Mutating a minibinder against a putative aspartyl protease

The binder covered a patch formed by a short helix, the loop after it and neighbouring strands on a putative aspartyl protease from Alphaproteobacteria. Every structure and binding outcome here was computed, not measured.

Target sequence: MPTLNYNRPDGLPIIEVGVRYHPLKGAAHPSGACPEKRVLALIDTGATHVVLKPNIVASLELPFAANMNNTVVGGGRHLVPSYAADIIFGTTTSFTVTDVLVLSQDLHGFDMLIGWDVLRFTDWQFNRDGSFSQTW

Starting minibinder, 91 residues: GVKIELENPEKMGEFLREKAEELAEAFEKREDVERIKLKITEAGNLLLYVYDEEGEVVFYYPLYTGEIKDPEDEDIKEHIRESVEIVKEMV

Computed backbone of the complex, before any changes:
């Protein structure tokens, strides 16, 4: 089974991943290619969605997928835009998501959160020595 | 106030300039916004970029994702009006 091995020397499980333009239903990228950017992502088991910094979404011109209702503590509802992207682990393993959200707050040390919409597709192991791995 | 940048302003006409002013006014609520930009791509999509004082994008929204062949087309204008109202609710 393929396995990727990682370390979290600063305590947080931050890895480098690729984010690539994914064409939705005939929507070619204006450049004619599928641009990709390598970013630092926090593996976040407390999150449902992939969340990206706005400048990454803008620089890749990720296609709009839908407006989503986001329910907050106290029962409030927000419309938030969602986008499509390919998320690439290592060099070749990718997953398409269509519910990528845009980060509303500054992140220090990483560009992206990866939640269960992606985490659910592979096995993860976190070790007490600071190593962790992804198997599929 | 929030500054307005129009990329290729000769393509935008009065309607899009008016929408840019509406969007700039809406984004005055956010302390982190310095300016907005509207861009019509070569594929004809209309994009909203929102920047902070440092030039970083803090909000991004495609206001129209089809091809804008004629910016005076009433069906296109109506879609853009709806997108602008959605953005106003998000701000």
């Amino acid at each position: 089974m393929p396995t990727l091995n990682y370390n979290r020397p600063d305590g947080l499980p931050i890895i480098e991943v690729g984010v690539r333009y994914h064409p939705l239903k005939g929507a070619a990228h204006p450049s004619g290619a599928c641009p990709e950017k390598r970013v630092l992502a926090l593996i976040d088991t407390g999150a449902t969605h992939v969340v990206l910094k706005p400048n990454i979404v803008a620089s890749l011109e990720l296609p709009f997928a839908a407006n989503m209702n986001n329910t907050v503590v106290g029962g409030g509802r927000h419309l938030v835009p969602s986008y499509a992207a390919d998320i690439i682990f290592g060099t070749t393993t990718s997953f398409t998501v269509t519910d990528v959200l845009v980060l509303s707050q500054d992140l220090h040390g990483f560009d992206m959160l990866i939640g269960w919409d992606v985490l659910r597709f592979t096995d993860w192991q976190f070790n007490r020595d600071g190593s962790f791995s992804q198997t599929w | 106030g929030v500054k307005i940048e129009l990329e290729n302003p000769e393509k935008m006409g009065e309607f899009l300039r008016e929408k840019a002013e509406e969007l700039a006014e809406a984004f005055e609520k956010r302390e982190d916004v310095e300016r907005i930009k509207l861009k019509i791509t070569e594929a004809g999509n209309l994009l909203l970029y929102v920047y902070d004082e440092e030039g970083e994008v803090v909000f991004y929204y495609p206001l129209y994702t089809g091809e804008i062949k004629d910016p005076e087309d009433e069906d296109i204008k109506e879609h853009i009006r709806e997108s602008v109202e959605i953005v106003k609710e998000m701000v």

At the start, binder V57 rested on the target helix, and binder Y60 lay between that helix and target Y83. Binder K39, L47 and Y49 surrounded target E61, while binder Y61 and M90 met target P81. Each candidate carried mutations in the binder and was compared with the template, the best design so far.

1. With E42K, A43G, P62A and Y64P, computed binding went up. P62 had leaned on target F64; now P64 did so, while A62 made a backbone hydrogen bond to target Y83. Binder Y60 also gained a hydrogen bond to the backbone of target L62, and positions 42 and 43 made no lasting contact. Replacing P62 frees a backbone NH, which may have helped, although no mutation was isolated. This candidate became the template.

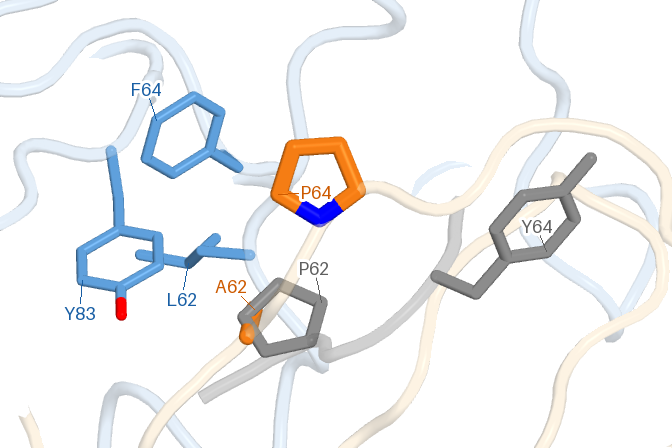
P62A and Y64P beside target L62, F64 and Y83, with old side chains gray, new ones orange and target residues blue. The close-ups each come from a single predicted structure, whose polar contacts are dashed; a bond that most other predictions lack is treated as absent in the text.

2. The candidate with E56A, V57L, Y60N and M90A was predicted to bind far worse and could not be placed reliably. Binder V57 and Y60 had covered the target helix, and M90 had touched target V80 and P81, so a poorer nonpolar fit was a plausible cause.

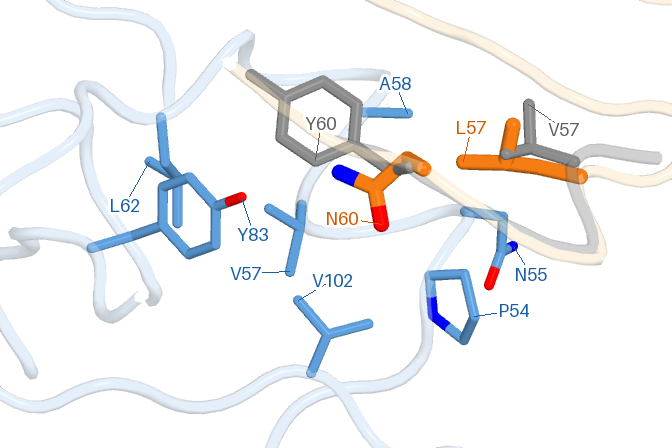
Y60N and V57L overlaid on the template's pose, near target P54, N55, V57, A58 and Y83.

3. Y49R, A62L and P64W greatly reduced predicted binding. Y49 had hydrogen-bonded to target E61, while A62 and P64 had met target Y83 and F64. Leucine and tryptophan may have been too bulky there, but no dependable pose emerged and the three effects could not be separated.

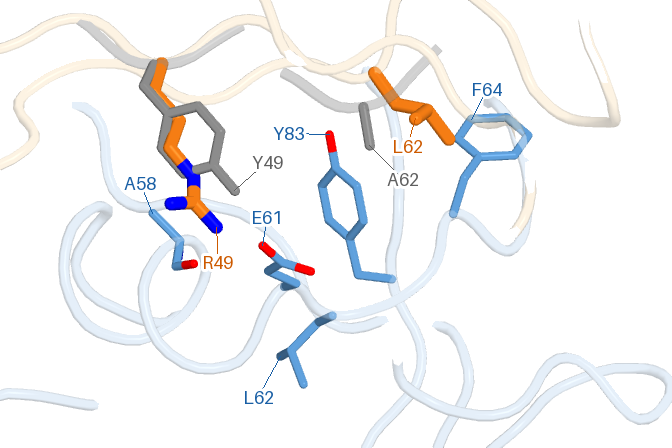
A62L and Y49R overlaid on the template's pose, near target A58, E61, F64 and Y83.

4. P64K alone sent computed binding sharply down and left the binder's position uncertain. Proline had rested against the ring of target F64. A flexible, charged lysine probably replaced neither that compact nonpolar surface nor proline's restraint on the loop.

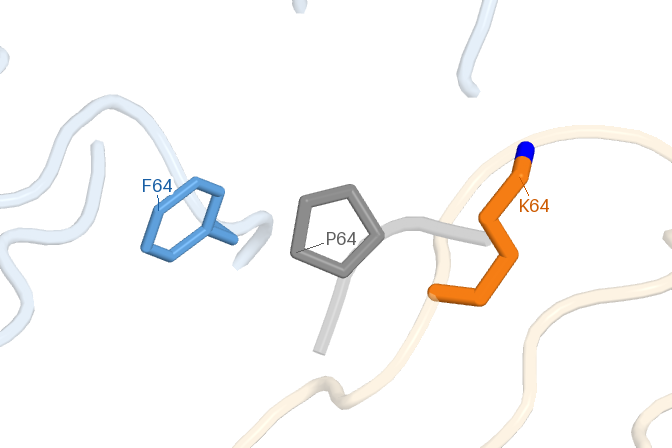
P64K beside target F64.

5. With V57N, the binder was predicted to bind more weakly. Valine had nestled against target P54, N55 and A58, whereas asparagine gave no convincing placement. The two are similar in size, suggesting that this spot preferred a nonpolar side chain.

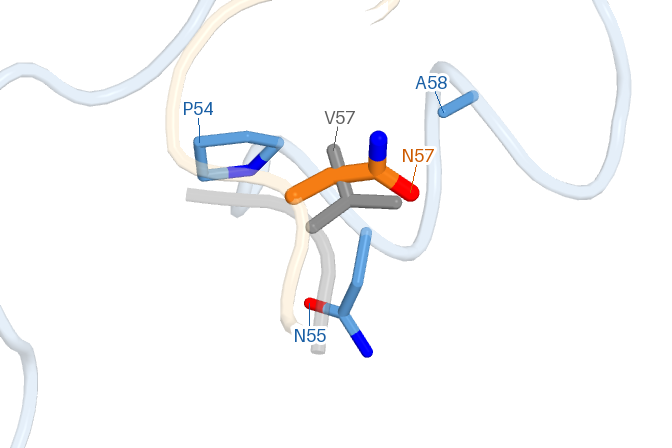
V57N beside target P54, N55 and A58.

6. Predicted binding was much reduced by K39N, Y49M, Y60V and A62V, and the complex was poorly defined. The mutations removed the side chains that had supplied a salt bridge and a hydrogen bond to target E61, along with the ring spanning target V57, A58 and Y83. Any of these losses could have mattered.

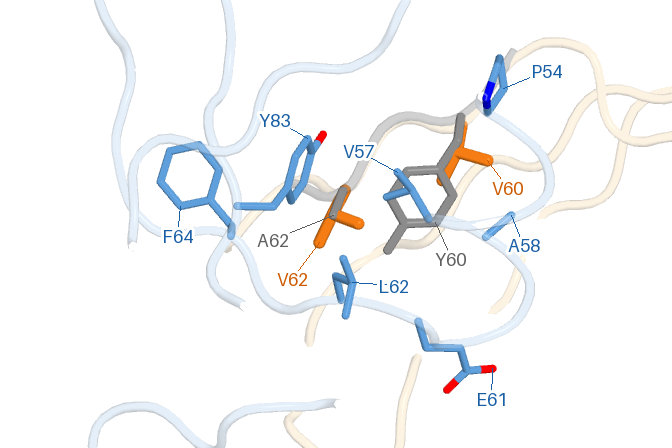
Y60V and A62V overlaid on the template's pose, near target V57, A58, F64 and Y83.

7. K39F, F59Y, Y60F and Y61E gave a candidate predicted to bind far more weakly, with no trustworthy pose. Phenylalanine could reproduce neither the K39 salt bridge to target E61 nor the Y60 hydrogen bond to the backbone of target L62. Glutamate also seemed a poor substitute for tyrosine against nonpolar target P81.

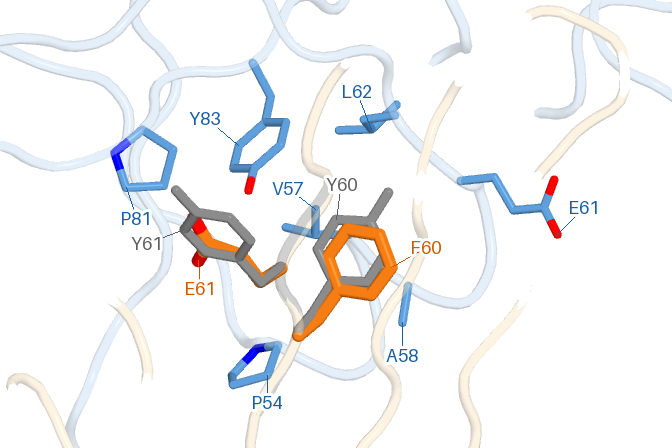
Y60F and Y61E overlaid on the template's pose, near target L62, P81 and Y83.

8. L47A, Y49R, V58I and V91I improved predicted binding. Where Y49 had hydrogen-bonded to target E61, R49 formed a salt bridge and also bonded to the backbone of target A58. A47 lost touch with target E61, while binder T41 and the K42 backbone engaged it. Binder Y60 lost its bond to target L62, I58 only grazed the target, and I91 had no stable contact. Arginine's charge pairing, perhaps given room by the smaller A47, was a likely but unisolated cause. All four were carried forward.

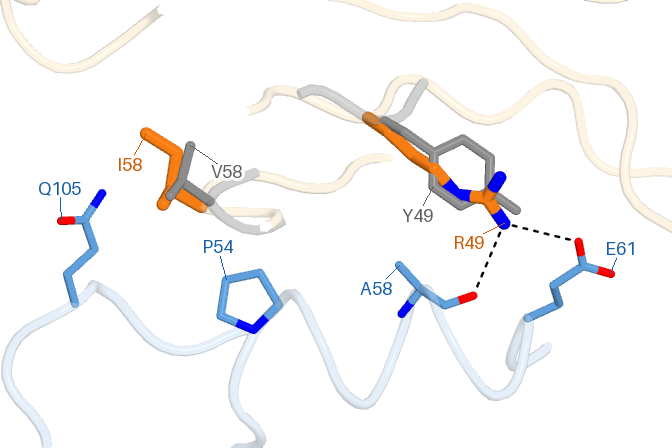
Y49R and V58I beside target P54, A58 and E61.

9. Computed binding went far down with T41N, R49V, E56N and Y61I. Short, uncharged V49 lost arginine's bonds to target E61 and A58. Hydrogen bonds from E56 to target N55 and from Y61 to target N67 also vanished, and binder V57 left target A58. N41 and I61 still touched target E61 and P81 respectively, suggesting that packing could not make up for the missing polar contacts.

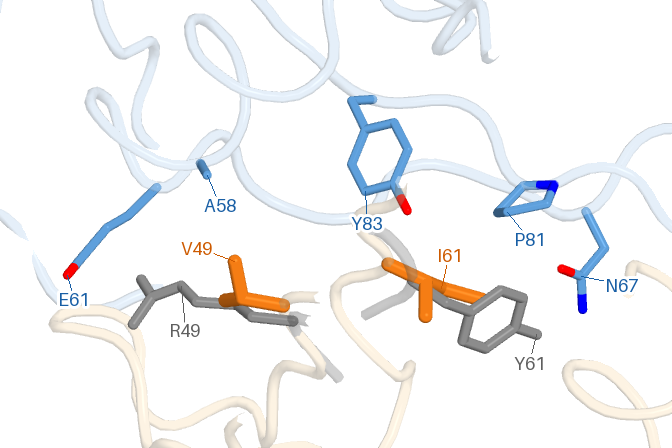
Y61I and R49V beside target A58, E61, N67 and P81.

10. The candidate carrying N45Q, K69A and E89Q was predicted to bind more tightly. N45 had only brushed the target loop; Q45, one methylene longer, lay against target P63 and F64 and hydrogen-bonded to the latter's backbone. Position 69 remained without a steady partner, and position 89 lost contact with target H78. Glutamine's reach offered the simplest explanation, though it was not tested alone. This became the template.

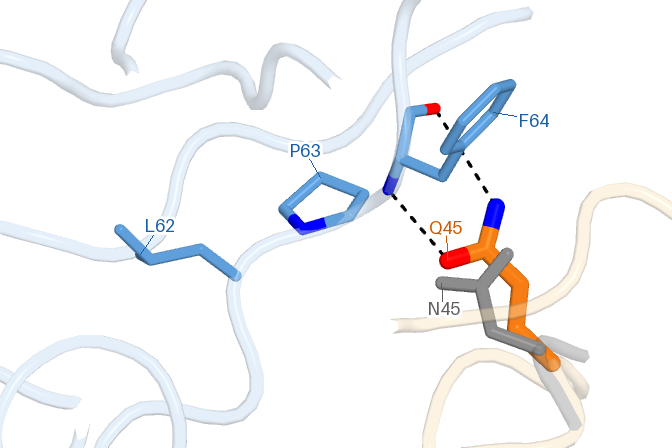
N45Q beside target L62, P63 and F64.

11. After K42A, R49M, I58P and Y60P, predicted binding was greatly reduced and no clear binding mode remained. K42 had touched target P30, R49 had paired with target E61, and Y60 had covered the target helix. Besides the loss of those side chains, two prolines probably disrupted the binder strand facing the target.

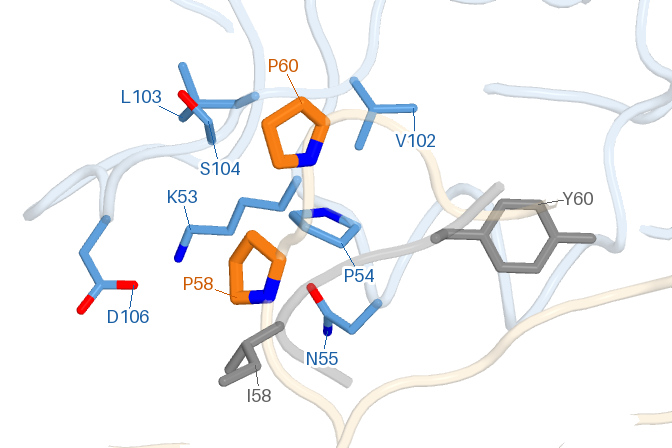
Y60P and I58P overlaid on the template's pose, near target P54, N55, V102 and S104.

12. With T41S, V57A, F59L and A62S, the binder was predicted to bind much worse, and its placement was unreliable. T41 had contacted target E61 and binder V57 the target helix, so trimming them may have loosened the fit. Serine could in principle have kept the A62 backbone bond to target Y83, leaving its role unclear.

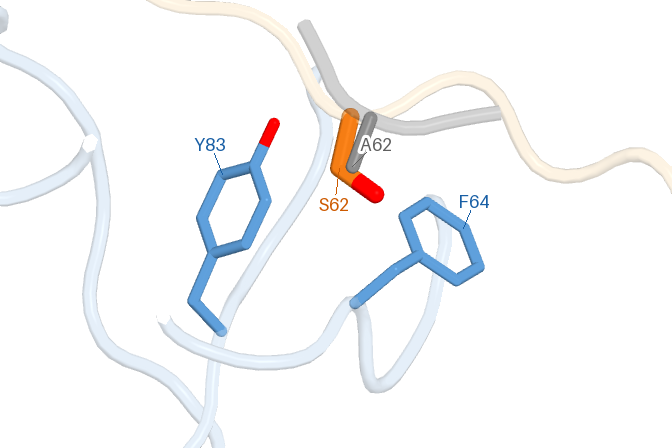
A62S overlaid on the template's pose, near target F64 and Y83.

13. V57N, repeated on the current template, drove computed binding far down. Valine's contacts with target P54, N55 and A58 again gave way to an uncertain pose. The bonds gained elsewhere apparently could not compensate for a polar amide here.

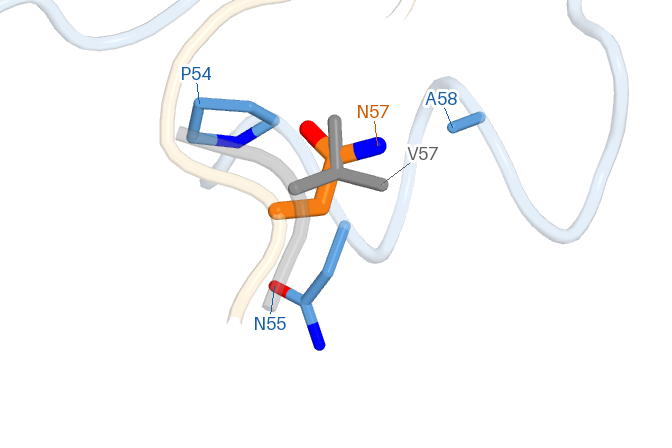
V57N with target P54, N55 and A58.

14. Q45L, I58M and Y60L strongly reduced predicted binding, yielding no credible arrangement. Leucine lacked the amide with which Q45 had bonded to target F64, and the ring that Y60 had laid across target V57, A58 and Y83. Either loss seemed more relevant than replacing I58, which had only skimmed target P54.

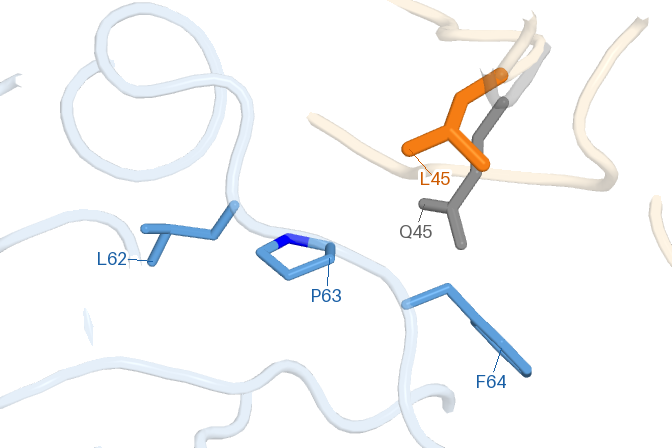
Q45L overlaid on the template's pose, near target L62, P63 and F64.

15. The G55D candidate was predicted to bind better. Neither glycine nor aspartate at this loop position touched the target consistently, so the contacts did not explain the gain. The mutation joined the template.

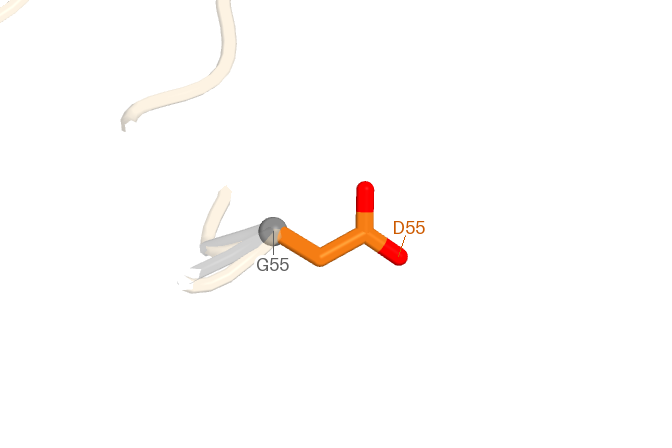
G55D, with no target residue near enough to be drawn.

16. Computed binding went steeply down with Q45L, Y60Q, P64A and I86V, and the binder found no well-defined position. Q45 and P64 had both contacted target F64, and Y60 had joined the target helix to target Y83. Those replacements probably mattered more than that of I86, which had scarcely reached target N67 and L79.

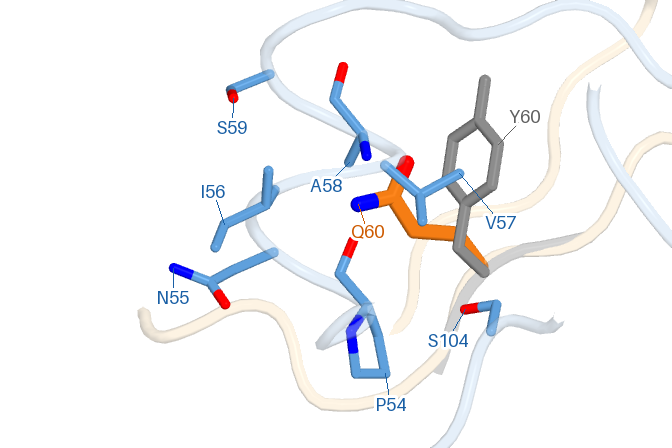
Y60Q overlaid on the template's pose, near target P54, V57, A58 and S104.

17. With Y60I alone, the candidate was predicted to bind far more weakly and could not be positioned with confidence. Tyrosine had lain against target V57, A58 and Y83, with a backbone hydrogen bond to the last. Isoleucine is hydrophobic but shorter and branched, suggesting that tyrosine's shape and reach mattered.

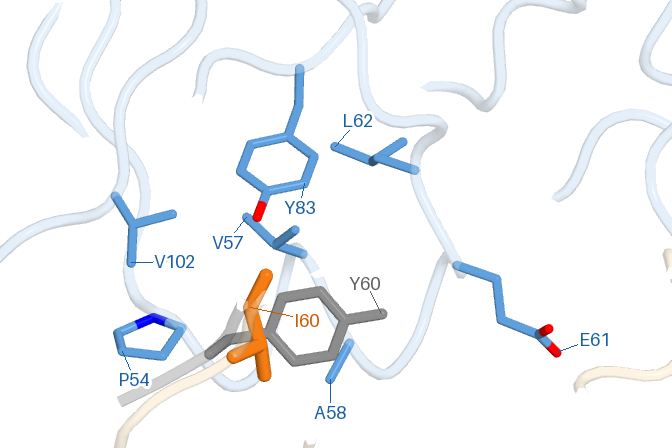
Y60I beside target V57, A58, L62 and Y83.

Candidate 15 was the best overall, combining the mutations of candidates 1, 8, 10 and 15. It was predicted to bind far better than the starting design, through a confidently modelled interface.

Final sequence: GVKIELENPEKMGEFLREKAEELAEAFEKREDVERIKLKITKGGQLALRVYDEEDEVIFYYALPTGEIADPEDEDIKEHIRESVEIVKQMI

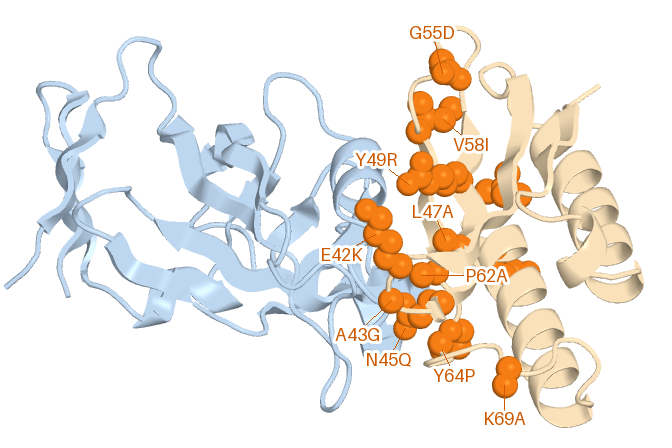
The final complex, with the target pale blue, the binder pale orange and side chains that differ from the start as orange spheres.

For this target, the predictions favored a compact nonpolar valine at binder position 57 against the target helix, tyrosine at 60 between that helix and target Y83, and proline at 64 against target F64. Single mutations supported each choice, as well as aspartate at 55, whose benefit remained unexplained.

On the less direct evidence of combined mutations, they favored positively charged binder K39 and R49 around target E61, glutamine at 45 to reach the backbone of target F64, and a small alanine at 62 with its backbone bonded to target Y83. Binder T41, K42, E56, Y61 and M90 completed the interface. The predictions argued against asparagine at binder position 57, isoleucine at 60 and lysine at 64 and, more tentatively, against any other replacement of Y60, bulk at 62, prolines within the contacting strand and loss of the charged partners of target E61.